Q: The target is the XisI protein from Cuspidothrix issatschenkoi, and the binder is a nanobody.

Target sequence: MDRIETYRNMIRNALKSYLDISYANANIRNRAAFDSESDQYLIISEGWAEKKHLHSCLIHIEIINGKVWIQCDNTEYGVANELMQSGIPKEDIVLGFHEPNVRQYTGFAVA

Starting nanobody: QVQLQESGGGLVQAGGSLRLSCAASGNIYGFSYMGWYRQAPGKEREFVAAIYGFTNPIYADSVKGRFTISRDNAKNTVYLQMNSLKPEDTAVYYCASLQEQYWGQGTQVTVSS

Predicted complex (target, then binder):
Amino acid sequence: MDRIETYRNMIRNALKSYLDISYANANIRNRAAFDSESDQYLIISEGWAEKKHLHSCLIHIEIINGKVWIQCDNTEYGVANELMQSGIPKEDIVLGFHEPNVRQYTGFAVA
Amino acid sequence: QVQLQESGGGLVQAGGSLRLSCAASGNIYGFSYMGWYRQAPGKEREFVAAIYGFTNPIYADSVKGRFTISRDNAKNTVYLQMNSLKPEDTAVYYCASLQEQYWGQGTQVTVSS
């Protein structure tokens, strides 16, 4: 299995764990949208608190030029550690939610 | 609604210390990212320090060794311990959360020479 297909599997497996999360005081569920042709991997949270429709991106990961970009991470503990524990090296992960000038301080890849 | 409230700013002599706090509320998903930025008059906002998940805290070079960021997850609060303060640390300090989508109103830190 090539490196990128390995990363795709690691990303999918990491994100599937968020599908079973329950949220207090809200009828919310997380839904996956995975497209390996464009390498877009999303967890969308959708639901209702009373009459208010709640809809947000919980996690957005994409693969760009062989690197794993975390574009959005609204989780409690962060997804980057889980990706590293799965075997994705730190130099292949970009914290895309940081502006480019800040990425130099993270120890992750800058691009 | 996510709300961020900074506190702990003030006037201090050079060489002194301050501790800033940022309390976050209103997000049902948690706060994996919390960070500090600052802006001095006439300058662009600059990064100071951040915590993301269980990774090591990160610091801008200008504050490394003098400032320490920490977090109390039970209170959704991040702290910035600022030691060995210099006049060039004078700025409004802003807390940011949820990958820089949410910003506090800021707290003034003034360091006199």

A: All structures and outcomes here are computed predictions, and none has been confirmed by experiment.

Q: Numbering each chain sequentially, the first candidate is p.Gly30Leu/p.Phe54Arg/p.Thr55Ser/p.Leu98Asn. Binder Phe54 and Thr55, in CDR2, rest on target Tyr77 and Phe108 respectively, while binder Gly30 and Leu98 only graze the target. What happens?

A: Predicted binding is essentially unchanged, so the starting design remains the running best. Arg54 forms a salt bridge with target Glu76, which Leu30 also touches, while Ser55 and Asn98 hydrogen-bond to target Asn81 and Asn74 respectively. Hydrogen bonds lost at binder Ser32 may offset these gains.

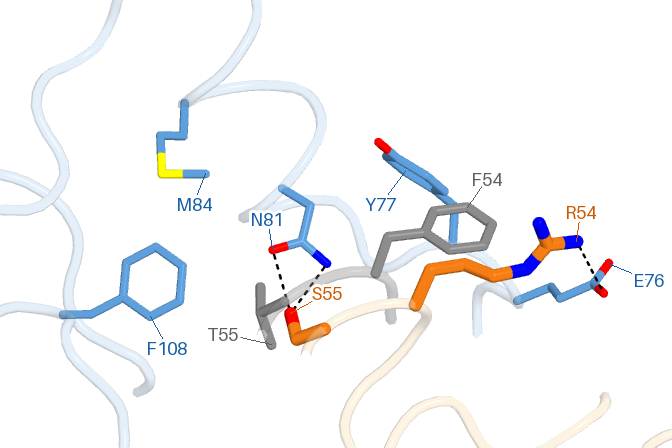
Edits p.Phe54Arg/p.Thr55Ser near target Glu76, Tyr77 and Asn81, with old side chains gray, new ones orange and target residues blue. Throughout, dashed lines are the polar contacts of just the one model drawn; the text follows the consensus of the predictions, so the two can differ.

Q: What about p.Tyr52Leu/p.Gly53Asn/p.Tyr59Lys/p.Leu98Ile? Binder Tyr52, in CDR2, hydrogen-bonds to target Asp73 and the Ala80 backbone and lies against Gly78, Leu95 and Phe97. The other three make little contact.

A: The predicted effect is neutral, and the edits are dropped. The binder shifts, placing Leu52 on target Tyr77, Asn53 on target Glu76 and Ile98 on target His98. That rearrangement may compensate for the missing tyrosine.

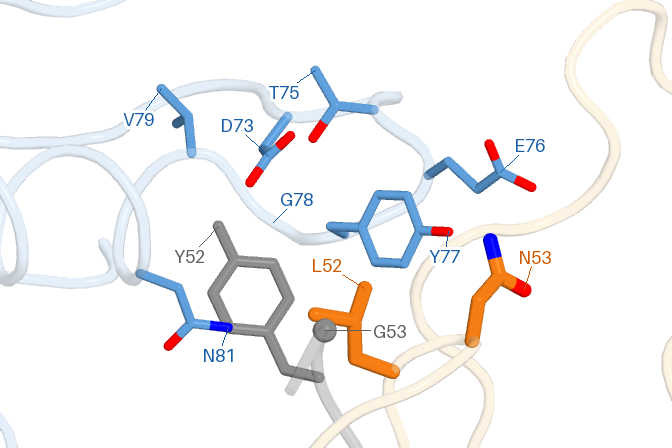
Edits p.Tyr52Leu/p.Gly53Asn beside target Asp73, Glu76 and Tyr77.

Q: In CDR1, Ser32 hydrogen-bonds to the target backbone at Asp73 and Thr75. What does p.Ser32Gly do?

A: Predicted binding is improved, and this becomes the running best. Gly32 hardly meets the target, but binder Phe54 gains a backbone hydrogen bond with target Tyr77, and binder Asp61 reaches target Tyr105. Glycine's small size and flexibility may let the surrounding loops settle better.

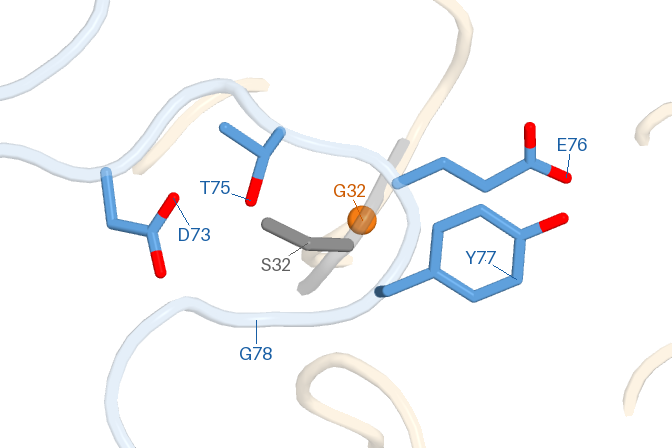
Edit p.Ser32Gly near target Asp73, Thr75 and Glu76.

Q: Its neighbor Tyr33 lies against target Phe97 and His98. How does p.Tyr33Glu fare?

A: The modelled interaction stays about as strong, so the edit is not kept. Glu33 touches the same two residues, suggesting that this position does not need an aromatic ring.

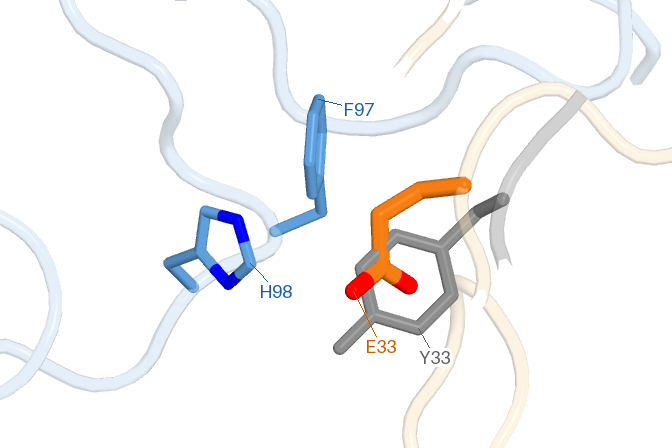
Edit p.Tyr33Glu with target Phe97 and His98.

Q: Suppose it comes as part of p.Tyr33Glu/p.Phe54Arg/p.Leu98Asn/p.Gln101Ser. Binder Phe54 contacts target Tyr77, and in CDR3, Leu98 rests on target Asn74, which Gln101 just brushes.

A: The predicted effect is positive, and all four edits join the running best. Arg54 keeps the contacts with target Tyr77 and adds a salt bridge to target Glu76. Asn98 hydrogen-bonds to target His98, and Ser101 has no lasting contact. Charge pairing may help, but no edit can take sole credit, especially as Arg54 and Asn98 also appear in the neutral first candidate.

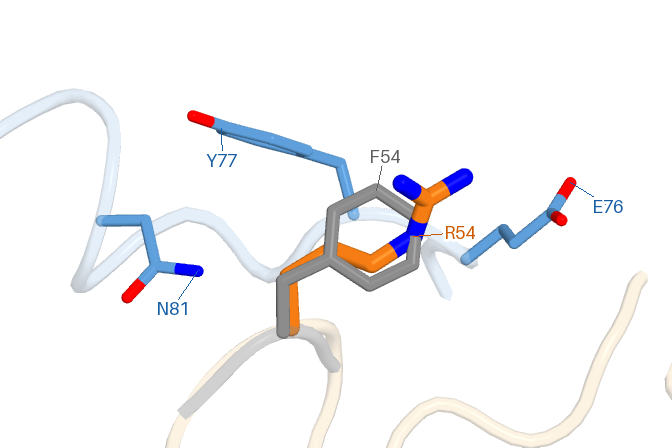
Edit p.Phe54Arg beside target Glu76, Tyr77 and Asn81.

Q: Phe31 in CDR1 only skims target Asn74 and Thr75. What follows from p.Phe31Asn?

A: Predicted binding is reduced, so Phe31 stays. Asn31 is similarly peripheral, and the contacts do not explain the loss. Perhaps the ring supports the shape of its own loop.

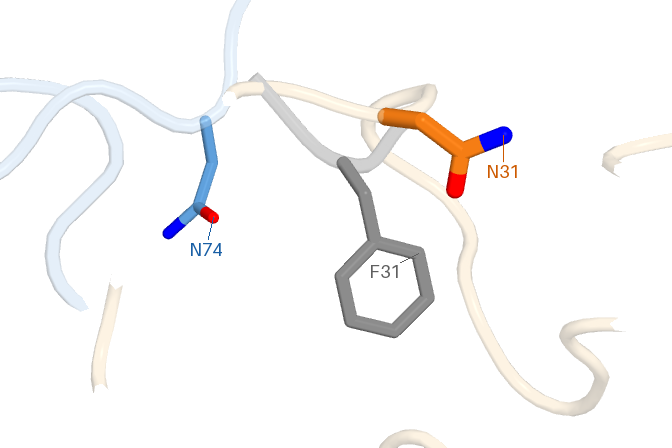
Edit p.Phe31Asn near target Asn74.

Q: Next is p.Glu33Asp/p.Arg54Val/p.Thr55Ile/p.Asn98Pro. On the target, these positions respectively meet Phe97 and His98, Glu76 and Tyr77, Phe108, and His98 again.

A: This set is computed to be unfavorable and is left behind. Ile55 adds contact with target Asn81, but the salt bridge to target Glu76 disappears, and neither Asp33 nor Pro98 engages target His98. Those losses are plausible causes, though their effects cannot be separated.

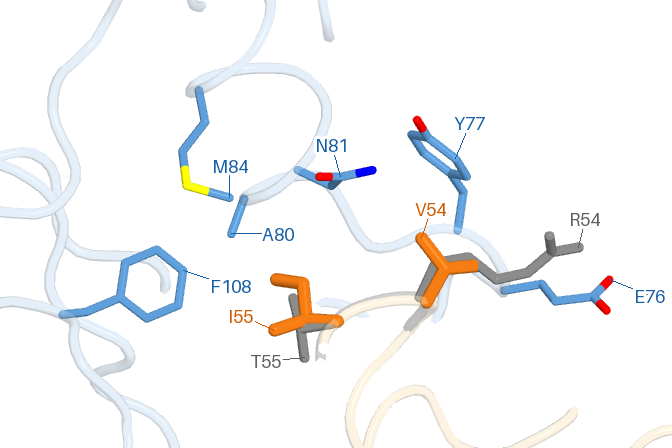
Edits p.Arg54Val/p.Thr55Ile among target Glu76, Tyr77, Asn81 and Phe108.

Q: Tyr29 in CDR1 sits against target Tyr23, Ile28, Ser45, Ser56 and Leu58. What about p.Tyr29Val?

A: Predicted binding is about the same, and the running best stands. Val29 still reaches target Ser56 and Leu58 and adds Asn74, so a smaller hydrophobic side chain seems adequate.

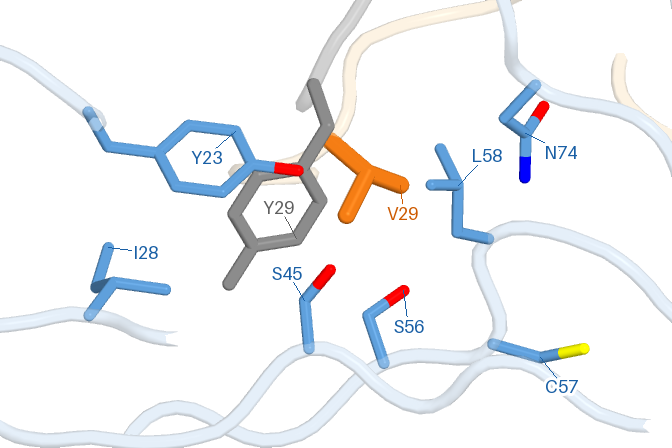
Edit p.Tyr29Val with target Tyr23, Ser56, Leu58 and Asn74.

Q: How does p.Tyr52Thr do alone? The tyrosine lies against target Leu95 and Phe97, hydrogen-bonding to target Asp73 and the backbone of Val79 and Ala80.

A: This candidate is less likely to bind, by the model, and is discarded. Thr52 merely brushes target Glu76, Tyr77 and Asn81. It has a hydroxyl but is probably too short to reach the tyrosine's partners.

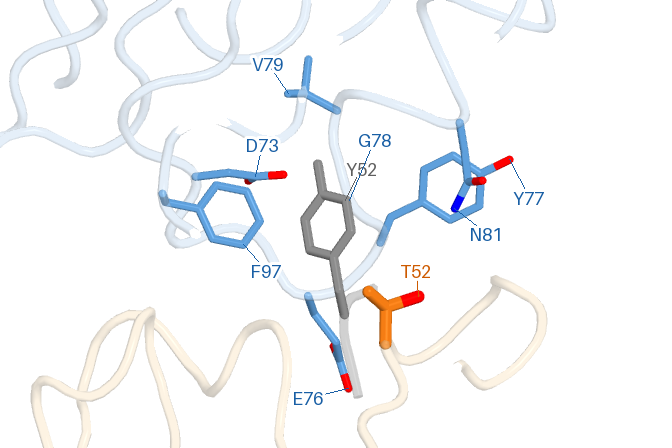
Edit p.Tyr52Thr near target Asp73, Val79 and Phe97.

Q: And p.Tyr52Glu/p.Arg54Leu/p.Tyr59Lys/p.Gln99Ser? Besides Tyr52, this replaces the arginine paired with target Glu76, a tyrosine grazing target Tyr105, and a CDR3 glutamine contacting target Cys72, Asp73 and Phe97.

A: The modelled interaction gets much weaker, and nothing carries forward. Glu52 puts a negative charge near target Asp73, Leu54 has no stable contact, and Ser99 retains only target Phe97. Repulsion probably compounds the loss of packing and polar bonds.

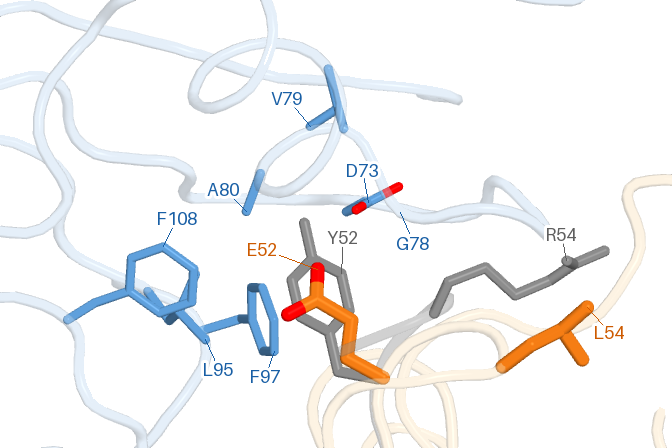
Edits p.Tyr52Glu/p.Arg54Leu with target Asp73, Leu95 and Phe97.

Q: Gly53 in CDR2 lightly touches the target loop from Glu76 to Gly78. What does p.Gly53Arg bring?

A: The predicted effect is strongly negative, so glycine stays. Arg53 hydrogen-bonds to the target backbone at Asn74 and Glu76, but binder Tyr52 loses target Ala80 and Leu95, and binder Glu100 approaches the like-charged target Glu99. The added bulk appears to unseat the neighboring tyrosine.

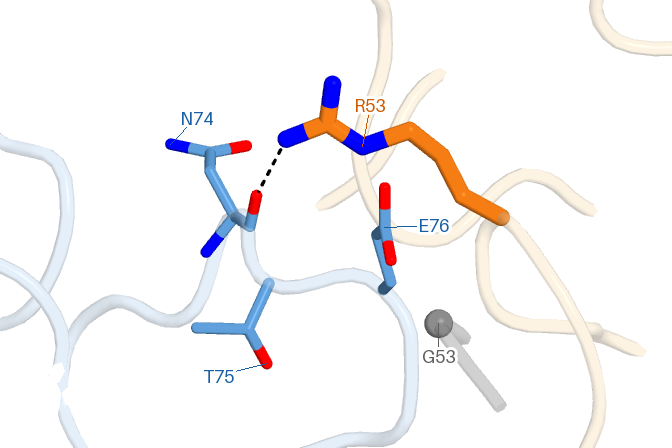
Edit p.Gly53Arg near target Asn74, Thr75 and Glu76, with the old binder overlaid on the new pose.

Q: Asn56, also in CDR2, has no consistent contact with the target. How about p.Asn56His?

A: The modelled interaction gets stronger, making this the running best. His56 hydrogen-bonds to the backbone of target Thr106 and leans on target Phe108, while the backbone of binder Phe31 gains a bond to target Glu76. Histidine likely suits this spot because its ring can both pack and hydrogen-bond.

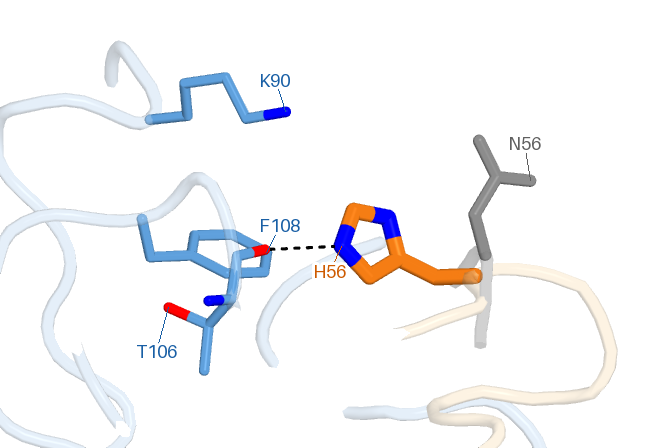
Edit p.Asn56His with target Lys90, Thr106 and Phe108.

Q: Further along CDR2, Tyr59 makes only glancing contact with target Tyr105. What does p.Tyr59Leu do?

A: It leaves predicted binding essentially unchanged and is not adopted. Leu59 is just as marginal, so there is probably little to gain or lose.

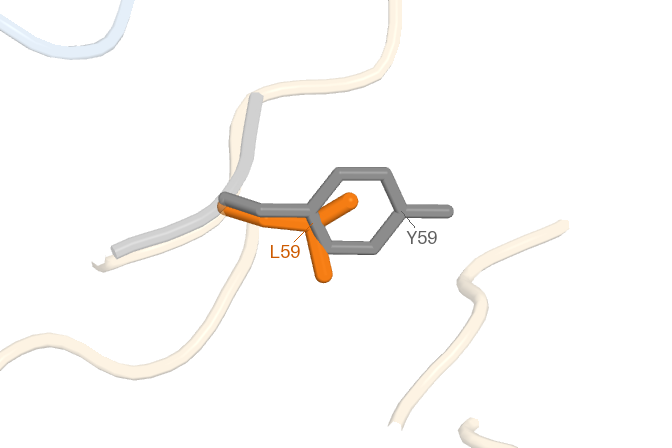
Edit p.Tyr59Leu, with no target residue close enough to draw.

Q: Binder Ile28, in CDR1, touches target Ala26 and the target's own Ile28. What comes of p.Ile28Tyr?

A: By the model, binding is about equally likely, and the isoleucine stays. Tyr28 keeps target Ala26 and trades target Ile28 for Ala49 and Leu54, while binder Tyr29 also changes partners. The exchange seems roughly even.

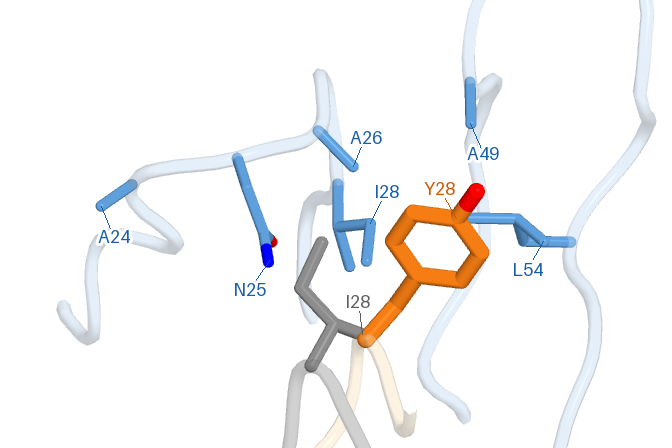
Edit p.Ile28Tyr among target Ala26, Ile28, Ala49 and Leu54.

Q: What if binder Tyr59, on the fringe of target Tyr105, takes an amide side chain through p.Tyr59Gln?

A: The edit is computed to be neutral, leaving the running best as it is. Gln59 scarcely reaches target Tyr105 either, which may be why polar and nonpolar replacements are both tolerated.

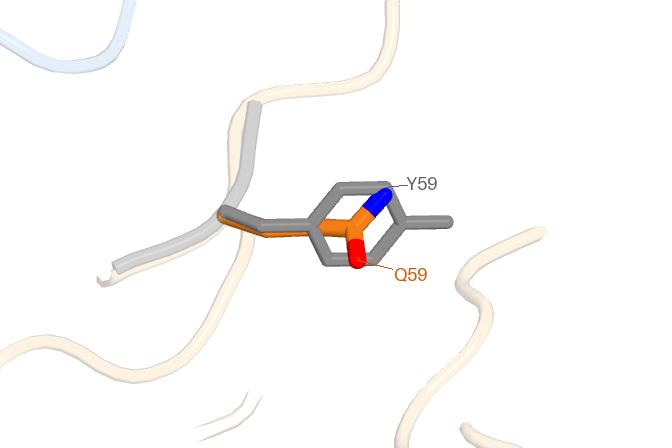
Edit p.Tyr59Gln, with no target residue within drawing range.

Q: Consider p.Tyr29Trp/p.Phe31Tyr/p.Ile58Pro/p.Tyr59Arg. Binder Tyr29 meets target Tyr23, Ile28 and Ser45, and the Phe31 backbone bonds to target Glu76. Binder Ile58 rests on target Tyr105 and Thr106, with Tyr59 at the edge.

A: Predicted binding is greatly reduced, and the set is rejected. Trp29 and Pro58 retain their predecessors' partners, but Tyr31 loses the bond to target Glu76, binder His56 its bond to target Thr106, and binder Glu33 its bond to target His98. Proline may distort CDR2, although no candidate tests it alone.

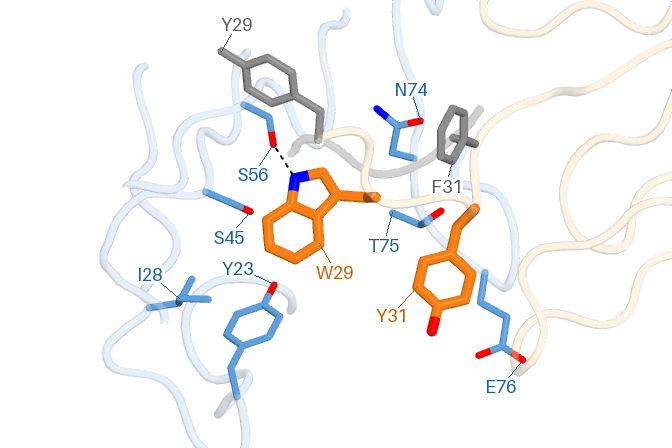
Edits p.Tyr29Trp/p.Phe31Tyr near target Tyr23, Ser56 and Glu76, with the old binder overlaid on the new pose.

Q: What about p.Tyr52Asn, where the tyrosine engages target Asp73, Gly78 through Ala80, Leu95 and Phe97?

A: This candidate is far less likely to bind, by the model, so Tyr52 stays. Asn52 offers only a hydrogen bond to the backbone of target Tyr77. A small amide apparently cannot replace the ring's reach and packing.

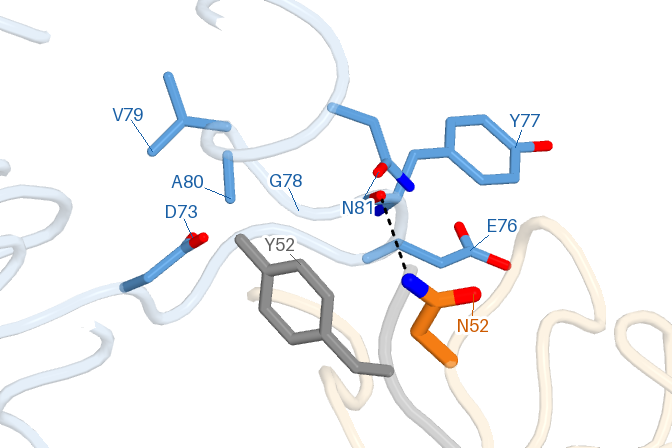
Edit p.Tyr52Asn beside target Asp73, Tyr77 and Ala80.

Q: Which design is best overall?

A: It carries p.Ser32Gly/p.Tyr33Glu/p.Phe54Arg/p.Asn56His/p.Leu98Asn/p.Gln101Ser. Predicted binding is greatly improved over the start, and the interface is modelled with confidence.

Final sequence: QVQLQESGGGLVQAGGSLRLSCAASGNIYGFGEMGWYRQAPGKEREFVAAIYGRTHPIYADSVKGRFTISRDNAKNTVYLQMNSLKPEDTAVYYCASNQESYWGQGTQVTVSS

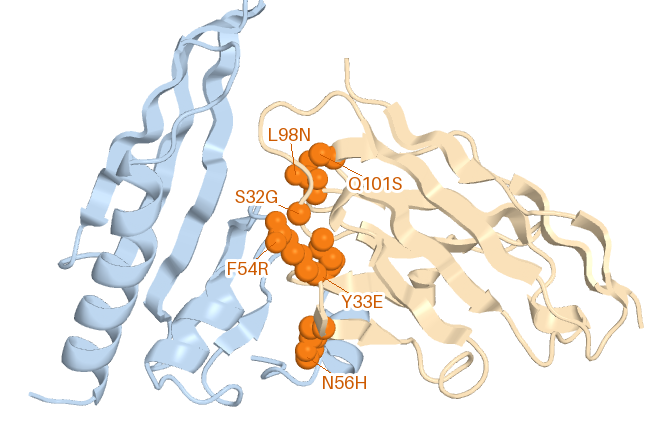
The whole final complex, with the target pale blue, the binder pale orange and side chains that differ from the start as orange spheres.

Q: So what does this target want from a binder?

A: The predictions favor tyrosine at binder position 52, combining packing against target Leu95 and Phe97 with hydrogen bonds to target Asp73 and nearby backbone. They also favor glycine at 32, beside the target loop, and histidine at 56, reaching target Thr106 and Phe108. Arginine at 54 complements target Glu76, though its support comes only from combined edits.

Binder Phe47 and Ile58 supply hydrophobic contact around target Tyr105, and binder Asn98 and Gln99 supply polar bonds around target Asp73 and Asn74, but none is tested alone. Binder positions 28, 29, 33 and 59 tolerate the single replacements tried.

The predictions argue against asparagine at 31, bulky arginine at 53, and short polar or acidic residues at 52. Leucine at 52 breaks even only alongside other edits and in a shifted pose. Prolines at 58 and 98 deserve caution, since each appears only in a set computed to be unfavorable.